The target was Blc, a bacterial outer membrane lipoprotein. Its site combined aromatic loops with a stretch of β-strands offering polar side chains and exposed backbone.

Target sequence: MKKILQCIRYLALFTLPATLSGCLGYPAGVAPVSDFDINRYLGKWYEIARLDHPFERGLSEVTAEYSLREDDSVKVLNQGYSAADSEWESATGVARFVTGTDQGYLKVSFFGPFYGSYVVFELDHDNYEWAFVSGPNHDYLWLLSRSPHPDEALKARFVSTAKARGFDTTALIFVEHGALAPPSP

Starting nanobody (VHH): DVQLVESGGGLVQPGGSLRLSCAASGFDVNKYIMGWFRQAPGKEREFIGAILWSRGATFYAVSVKGRFTISRDNSKNTLYLQMNSLRPEDTAVYYCAAASAYSTDVDVDSYYWGQGTLVTVSS

In silico complex, binder last:
């Protein structure tokens, strides 16, 4: 009787940490890439497509820029253009690895201790030219590219992959880039 | 000078409602994320929710989601916290805070802070 109860308690305690780890979460079928190298991921990324959400609604020319901080966390600089306000907007945040620095699973905060999942689930491992990113659930999806105008094969691969992973690809917004002329001296 | 001034705290019965206000001055609210924190006696400061002022986008802690609503009034530079279905565990000093949307500093001690307003939910 007591030995059986101790085995049950041991098994319950053994599985409890895995349940708590799932609270940050990512969608079913959206596992983080392995062999992730943050140093190759740094720098500027263009947002090619998104599922829309309040923080980006109405924005075009959207970019993200990543750099290392002194404590090995990642500085996040998001920028975009609001046509409704005729101005550029930006926000800064901090990303930290969740499970290890070789996994494409981070958490990002833009205010206080509040974090959201940032999951790289597909990546150009050869050249780090593109990435497919998810948030904590199927409402958050991005295609990132080093080029503002990646070829149609990449976009088609993204749509097909995202659909297979359970995202609503009919709601995708493909972001405009280069409609605004850069300032000239 | 930068100022954040909270008001609207008080005593309320369980299940009741209360609206907190935070008047902001001395900075351009459109360049800030503004939010609410609370601290019960003997506990650490707890994040409640925030708004990116320029976009009006809000996000909330799980403990208050569905019960609390953050809004703003651009004409008054005032942040609001509508608290519904209040519980005794919501008893705390409530703080307004502001962080620059362009700052790389994520330490909450670097934020602008109000002096707080006490909310007591009496069973």
């Amino acid at each position: 009787m007591k030995k059986i109860l101790q085995c049950i308690r041991y098994l319950a305690l053994f599985t409890l940490p895995a349940t708590l780890s799932g609270c940050l979460g990512y969608p079913a079928g959206v596992a983080p890439v392995s062999d992730f190298d943050i140093n190759r991921y740094l720098g500027k990324w263009y947002e090619i497509a998104r599922l829309d959400h309040p923080f980006e609604r109405g924005l075009s020319e959207v970019t993200a820029e990543y750099s290392l901080r002194e404590d090995d966390s990642v500085k996040v600089l998001n920028q975009g253009y609001s046509a409704a306000d005729s101005e550029w907007e930006s926000a800064t945040g901090v990303a930290r690895f969740v499970t290890g620095t070789d996994q494409g699973y981070l958490k990002v905060s833009f205010f206080g201790p509040f974090y959201g999942s940032y999951v790289v689930f597909e990546l150009d491992h050869d050249n780090y030219e593109w990435a497919f990113v998810s948030g904590p659930n199927h409402d958050y999806l991005w295609l990132l590219s080093r080029s503002p105008h990646p070829d149609e094969a990449l976009k088609a691969r993204f749509v097909s992959t995202a659909k297979a992973r359970g995202f609503d690809t009919t709601a995708l917004i493909f972001v405009e880039h280069g409609a605004l002329a850069p300032p000239s001296p | 000078d930068v100022q954040l001034v909270e008001s609207g705290g008080g005593l309320v019965q369980p299940g009741g409602s209360l609206r907190l206000s935070c008047a902001a001055s001395g900075f351009d609210v459109n360049k800030y994320i503004m939010g609410w924190f609370r601290q019960a006696p003997g506990k650490e400061r707890e994040f409640i929710g925030a708004i990116l002022w320029s976009r009006g986008a809000t996000f909330y802690a799980v403990s208050v989601k569905g019960r609390f609503t953050i809004s703003r009034d651009n004409s008054k530079n005032t942040l609001y916290l509508q608290m519904n279905s209040l519980r005794p565990e919501d008893t705390a000093v409530y703080y307004c805070a502001a962080a620059s949307a362009y700052s790389t500093d994520v330490d909450v001690d670097s934020y602008y802070w109000g002096q707080g307003t006490l909310v007591t939910v009496s069973s």

All structures, and every gain, loss or tie described here, were computed rather than measured. Residues are numbered sequentially along each chain, not by an antibody scheme.

The first step's variant, Ile33→Trp in CDR1 with Ala99→Lys in CDR3, was predicted to be a far stronger binder than the start and became the incumbent. Trp33 kept isoleucine's contacts with target Phe110 and Phe111 and reached target Phe55. Lys99 still lay against target Phe111 and added hydrogen bonds to the backbone of target Thr92 and Phe110, which alanine's methyl cannot make. Either mutation could have contributed.

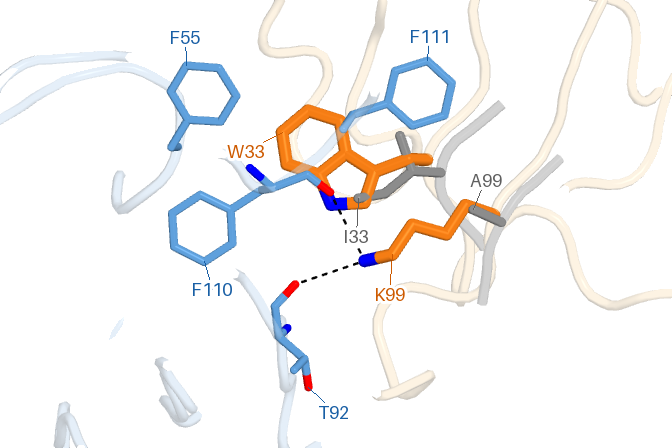
Ile33→Trp and Ala99→Lys, with old side chains gray, new ones orange, and target Phe55, Thr92, Phe110 and Phe111 blue. Only one of the repeated predictions is pictured each time, with dashes for its possible hydrogen bonds; the description keeps to bonds found in a majority of the models.

When Ser54→Asn and Tyr102→His were applied, modelled binding weakened sharply. Asn54 in CDR2 kept the hydrogen bond to target Glu89, and His102 in CDR3 replaced packing against target Ser90 with a hydrogen bond. However, the binder shifted, losing its Ala57 contacts and the backbone pairing of its Ala101 with target Thr92, which may explain the decline.

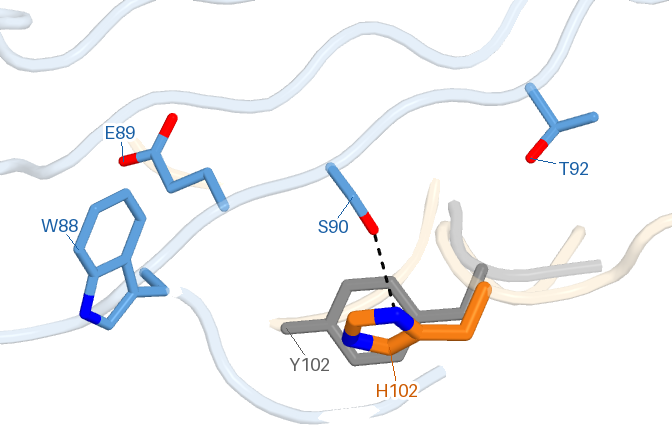
Tyr102→His beside target Glu89, Ser90 and Thr92.

Introducing Trp33→Ile and Val106→Ile increased predicted affinity, and both were kept. Position 33 gave up target Phe55, Ile106 in CDR3 met target Val94 as valine had, and binder Phe59 gained contact with target Phe111. The tryptophan was evidently dispensable.

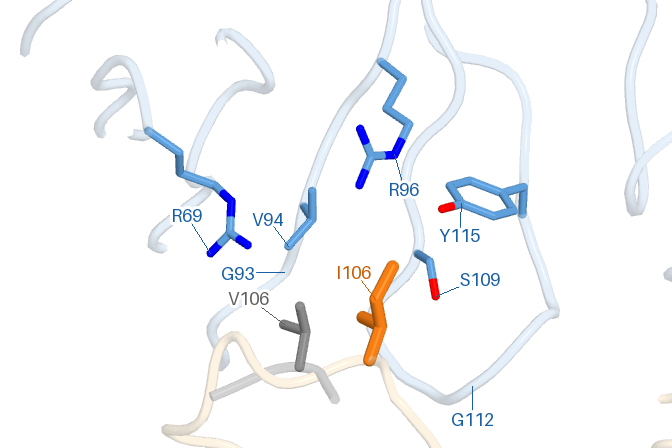
Val106→Ile near target Val94, Ser109 and Tyr115.

The next step paired Ala57→Leu with Ile106→Leu, and the computed hold was much looser. Leu57 in CDR2 kept alanine's partners, target Pro54 and Phe55, while Leu106 reached beyond target Val94 to Ser109 and Phe111. Binder Phe37 and Tyr111 lost packing against target Pro113 and Gly112 respectively, suggesting a poorer fit around that loop.

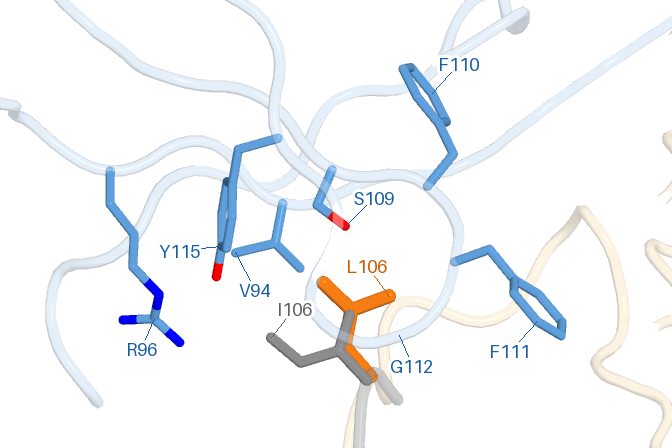
Ile106→Leu among target Val94, Ser109 and Phe111.

With Tyr102→Asp alone, the binder was predicted to bind more tightly, giving a new incumbent. Aspartate kept the backbone hydrogen bond to target Thr92 and bonded to target Ser90, where the ring had only rested. The pose shifted too. A compact carboxylate may suit this polar strand, although histidine's similar bond suggested that bonding to Ser90 was not the whole explanation.

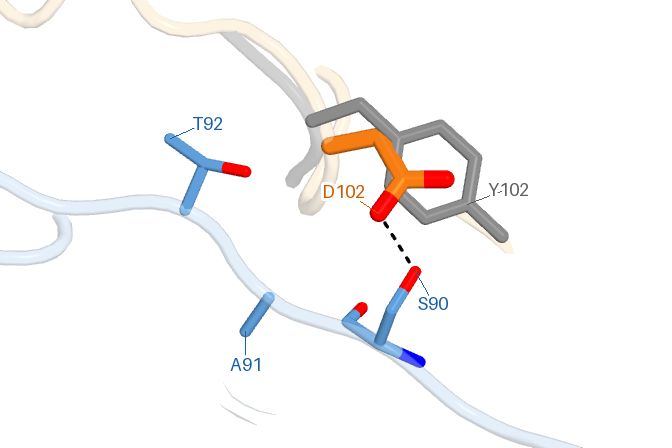
Tyr102→Asp against target Ser90, Ala91 and Thr92.

The Arg55→Phe, Val108→Ala variant was a far weaker predicted binder than the incumbent. Arg55 in CDR2 had formed salt bridges with target Asp85 and Glu89 and a hydrogen bond to the backbone of target Arg57. Phenylalanine offered only packing. Position 108 in CDR3 merely grazed the target either way, so the lost arginine was the likelier cause.

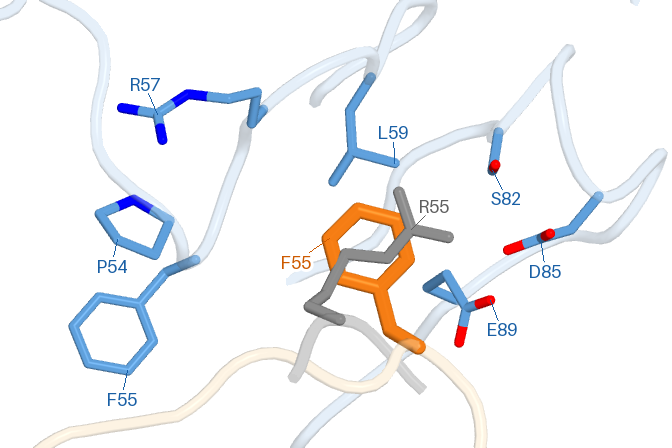
Binder Arg55→Phe among target Phe55, Arg57, Asp85 and Glu89.

When Lys99→Ile and Tyr111→Glu were applied in CDR3, expected binding fell steeply, and the complex could not be modelled reliably. The old residues had both lain against target Phe111 and bonded to target backbone, Lys99 at Thr92 and Phe110, Tyr111 at Gly112. Neither replacement side chain normally donates hydrogen bonds, a plausible cause.

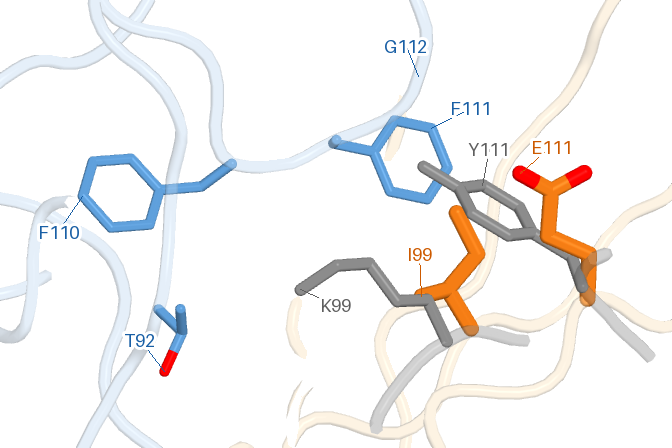
Lys99→Ile and Tyr111→Glu with target Thr92, Phe110, Phe111 and Gly112.

Introducing Thr104→Trp into CDR3 left predicted affinity about unchanged, and threonine stayed. The indole added target Leu77 to existing contacts with target Lys75 and Thr92, but the extra bulk brought no evident benefit.

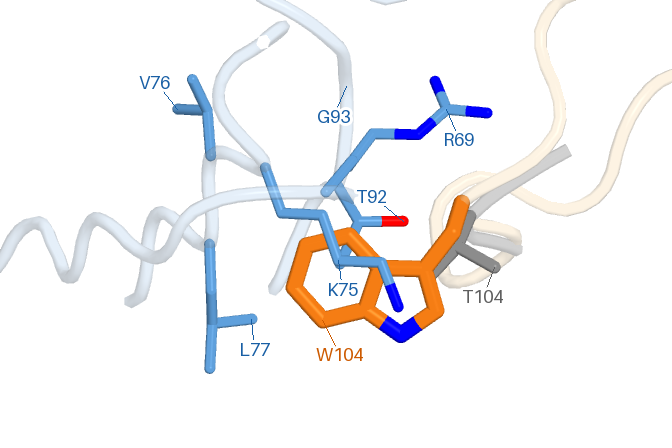
Thr104→Trp near target Lys75, Leu77 and Thr92.

Gly35→Pro came with Arg55→Gly, and the modelled grip was far looser. Glycine replaced arginine's salt bridges with just a backbone hydrogen bond to target Asp85, while Pro35 in CDR1 lost a faint contact with target Phe111. The binder moved, and its framework residues Phe37 and Phe47 left target Pro113. Lost charge or altered backbone geometry could have been responsible.

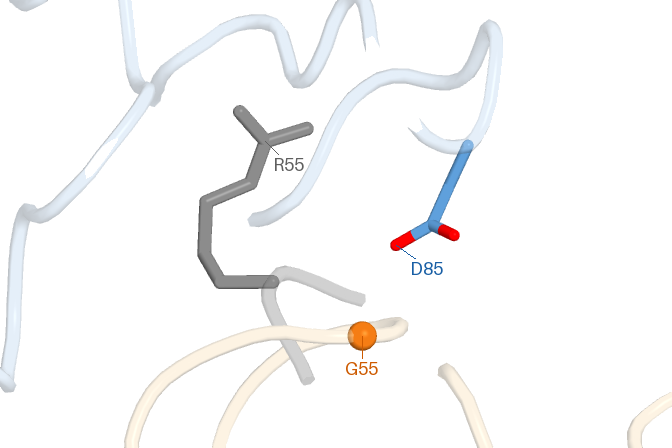
Arg55→Gly near target Asp85, with the old binder laid onto the new pose.

With Ala50→Val and Asp102→His, the binder was predicted to bind much less tightly. Val50 in CDR2 still met target Phe111, and His102 kept the bond to target Ser90 but lost that to Thr92. In the shifted pose, binder Phe59 left target Phe111 and Phe114. Either larger side chain may have displaced the binder.

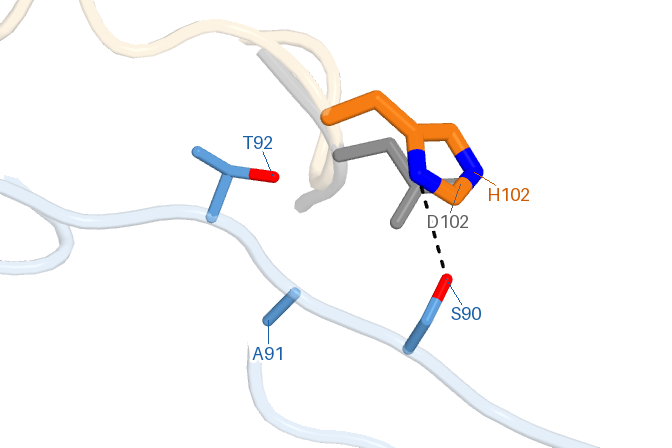
Asp102→His beside target Ser90, Ala91 and Thr92.

The Lys31→Asn, Ser54→Ile variant was computed to be far weaker than the incumbent. Asn31 in CDR1 lost lysine's marginal contact with target Glu87. Ile54 bonded to target Glu89 through its backbone and set hydrocarbon against both glutamates, probably a poor substitute for a hydroxyl.

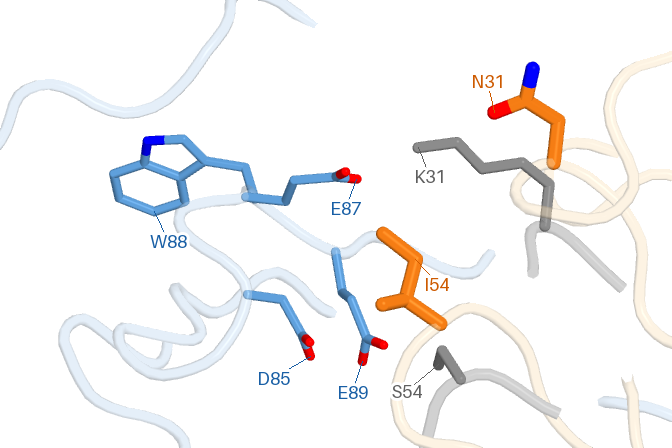
Ser54→Ile and Lys31→Asn near target Glu87 and Glu89.

When Ala101→Ser and Asp102→Ser were applied, predicted binding weakened greatly. Ser101 kept the backbone pairing with target Thr92 but lost alanine's packing against target Ala91. Ser102 made neither of aspartate's hydrogen bonds, and the pose moved, suggesting that CDR3 was less well anchored to the strand.

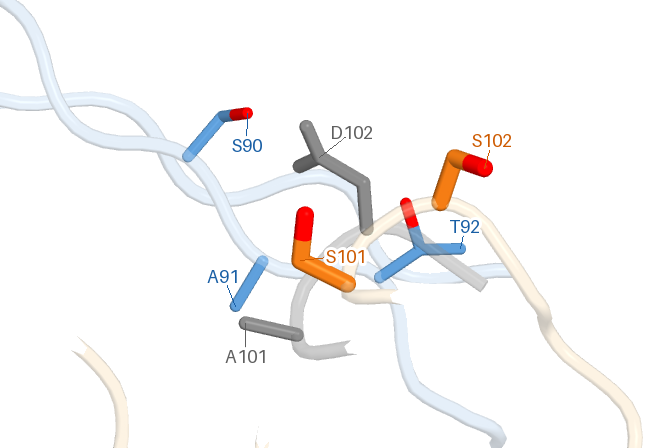
Ala101→Ser and Asp102→Ser along target Ser90, Ala91 and Thr92.

Introducing Leu52→Asn and Tyr111→Phe severely reduced predicted affinity and left no trustworthy model of the complex. Leu52 in CDR2 had rested against target Phe55, an unpromising partner for a polar amide. Phenylalanine lacks the hydroxyl that tyrosine had offered the backbone of target Gly112. The two effects could not be separated.

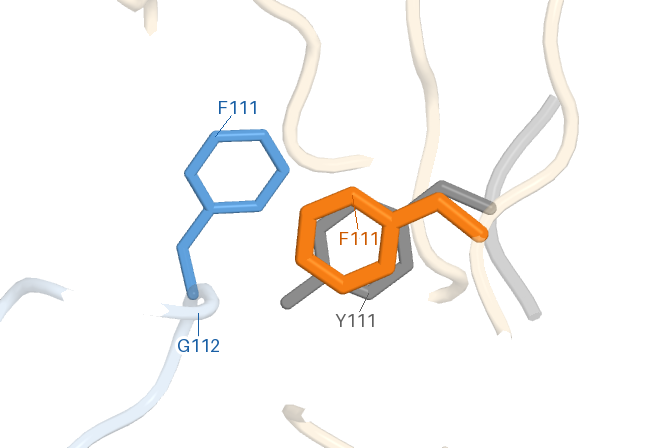
Binder Tyr111→Phe beside target Phe111 and Gly112.

Thr104→Asn was combined with Val108→Ala, and the computed hold was tighter, so both entered the incumbent. Asn104 kept the packing against target Lys75 and Thr92 and added a backbone hydrogen bond to target Arg69. Ala108 remained peripheral, while binder Ile106 gained target Phe110 and Tyr115. Either mutation may have helped CDR3 settle.

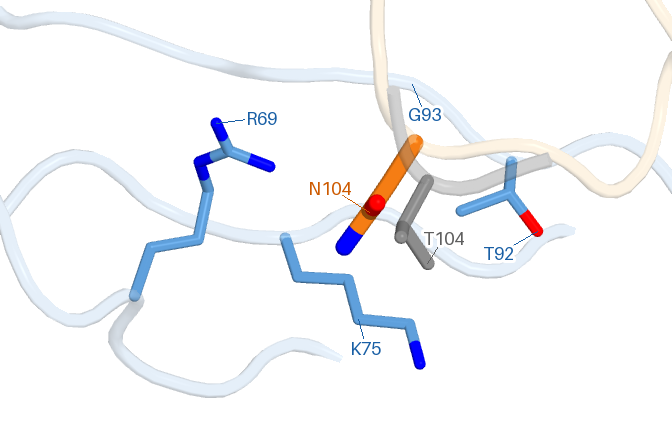
Thr104→Asn among target Arg69, Lys75 and Thr92.

With Phe59→Glu and Asn104→Gln, the binder was expected to bind about as tightly, and neither was kept. Glu59 in CDR2 retained target Phe114 but lost target Phe55 and Phe111. Gln104 bonded to target Arg69 through its side chain and left Thr92. The contacts did not show whether the ring was dispensable or its loss was offset.

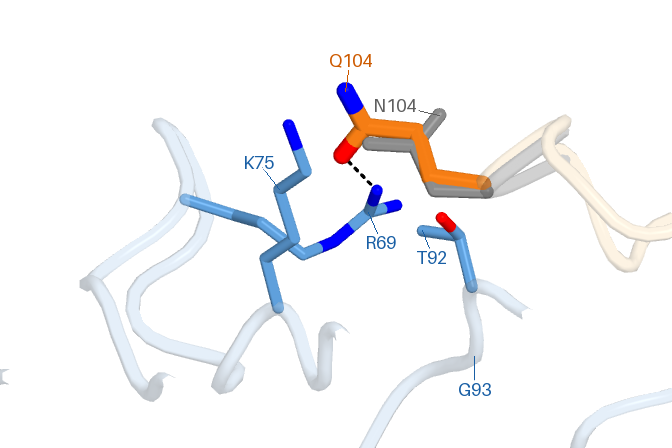
Asn104→Gln near target Arg69, Lys75 and Thr92.

The Ser103→Arg, Ile106→Thr variant was a much weaker predicted binder. Position 103 in CDR3 only brushed target Thr92 before and after. Thr106 kept target Ser109 but lost Val94, Phe110 and Tyr115, so reduced hydrophobic packing was the more probable cause.

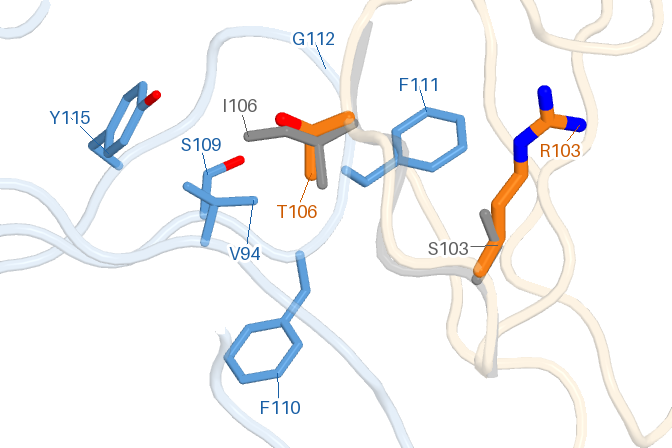
Ile106→Thr and Ser103→Arg with target Val94, Ser109, Phe110 and Tyr115.

When Gly35→Ala and Ser54→Asn were applied, modelled binding dropped sharply. Asn54 still bonded to target Glu89, while Ala35 made no stable contact. The pose shifted, separating binder Ile33 from target Phe110 and binder Phe37 from target Phe111. Added bulk at either position may have disturbed the fit.

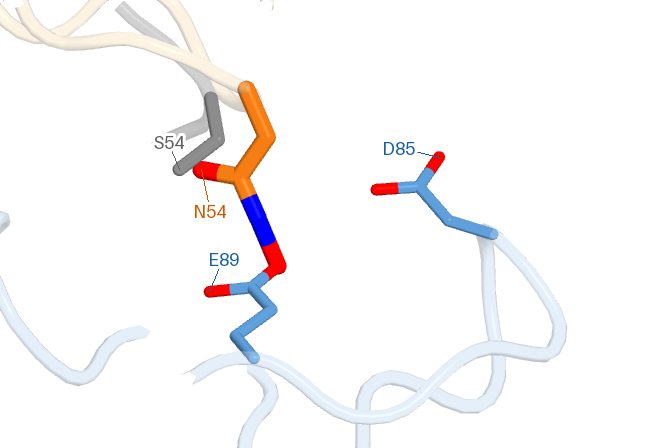
Ser54→Asn beside target Asp85 and Glu89.

The best design overall carried Ala99→Lys, Tyr102→Asp, Thr104→Asn, Val106→Ile and Val108→Ala, all in CDR3. It was predicted to bind far better than the start, with a confidently modelled interface.

Final sequence: DVQLVESGGGLVQPGGSLRLSCAASGFDVNKYIMGWFRQAPGKEREFIGAILWSRGATFYAVSVKGRFTISRDNSKNTLYLQMNSLRPEDTAVYYCAAKSADSNDIDADSYYWGQGTLVTVSS

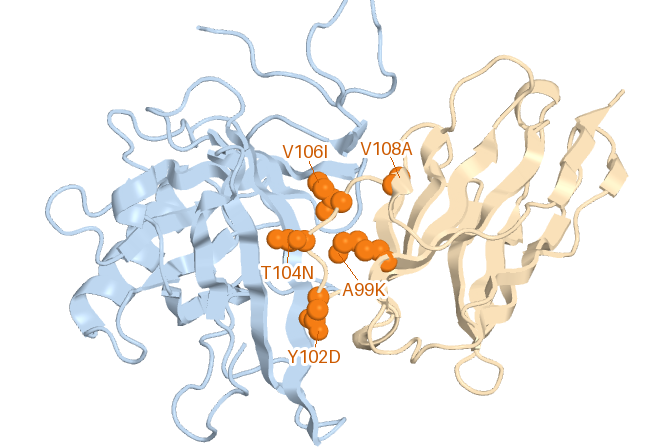
The final complex, with the target pale blue, the binder pale orange and side chains that differ from the start as orange spheres.

The predictions favored a hydrophobic surface for the target's aromatic loops: binder Ile33, Phe37, Phe47 and Ala50 around target Phe111, Leu52 against target Phe55, and Ile106 against target Val94 and Tyr115. They also favored side chains that both pack and donate hydrogen bonds to target backbone, as binder Lys99 and Tyr111 did. On the polar side, they preferred binder Ser54 and a positive Arg55 facing the target's acidic residues, with Ala101, Asp102 and Asn104 around target Thr92.

Variants that removed Arg55, enlarged binder positions 35, 50, 54 or 57, or put leucine or threonine at 106 all fared much worse. Those mutations came in pairs, so each warning is provisional. Extra contacts alone did not ensure better predicted binding, especially when existing ones were lost elsewhere.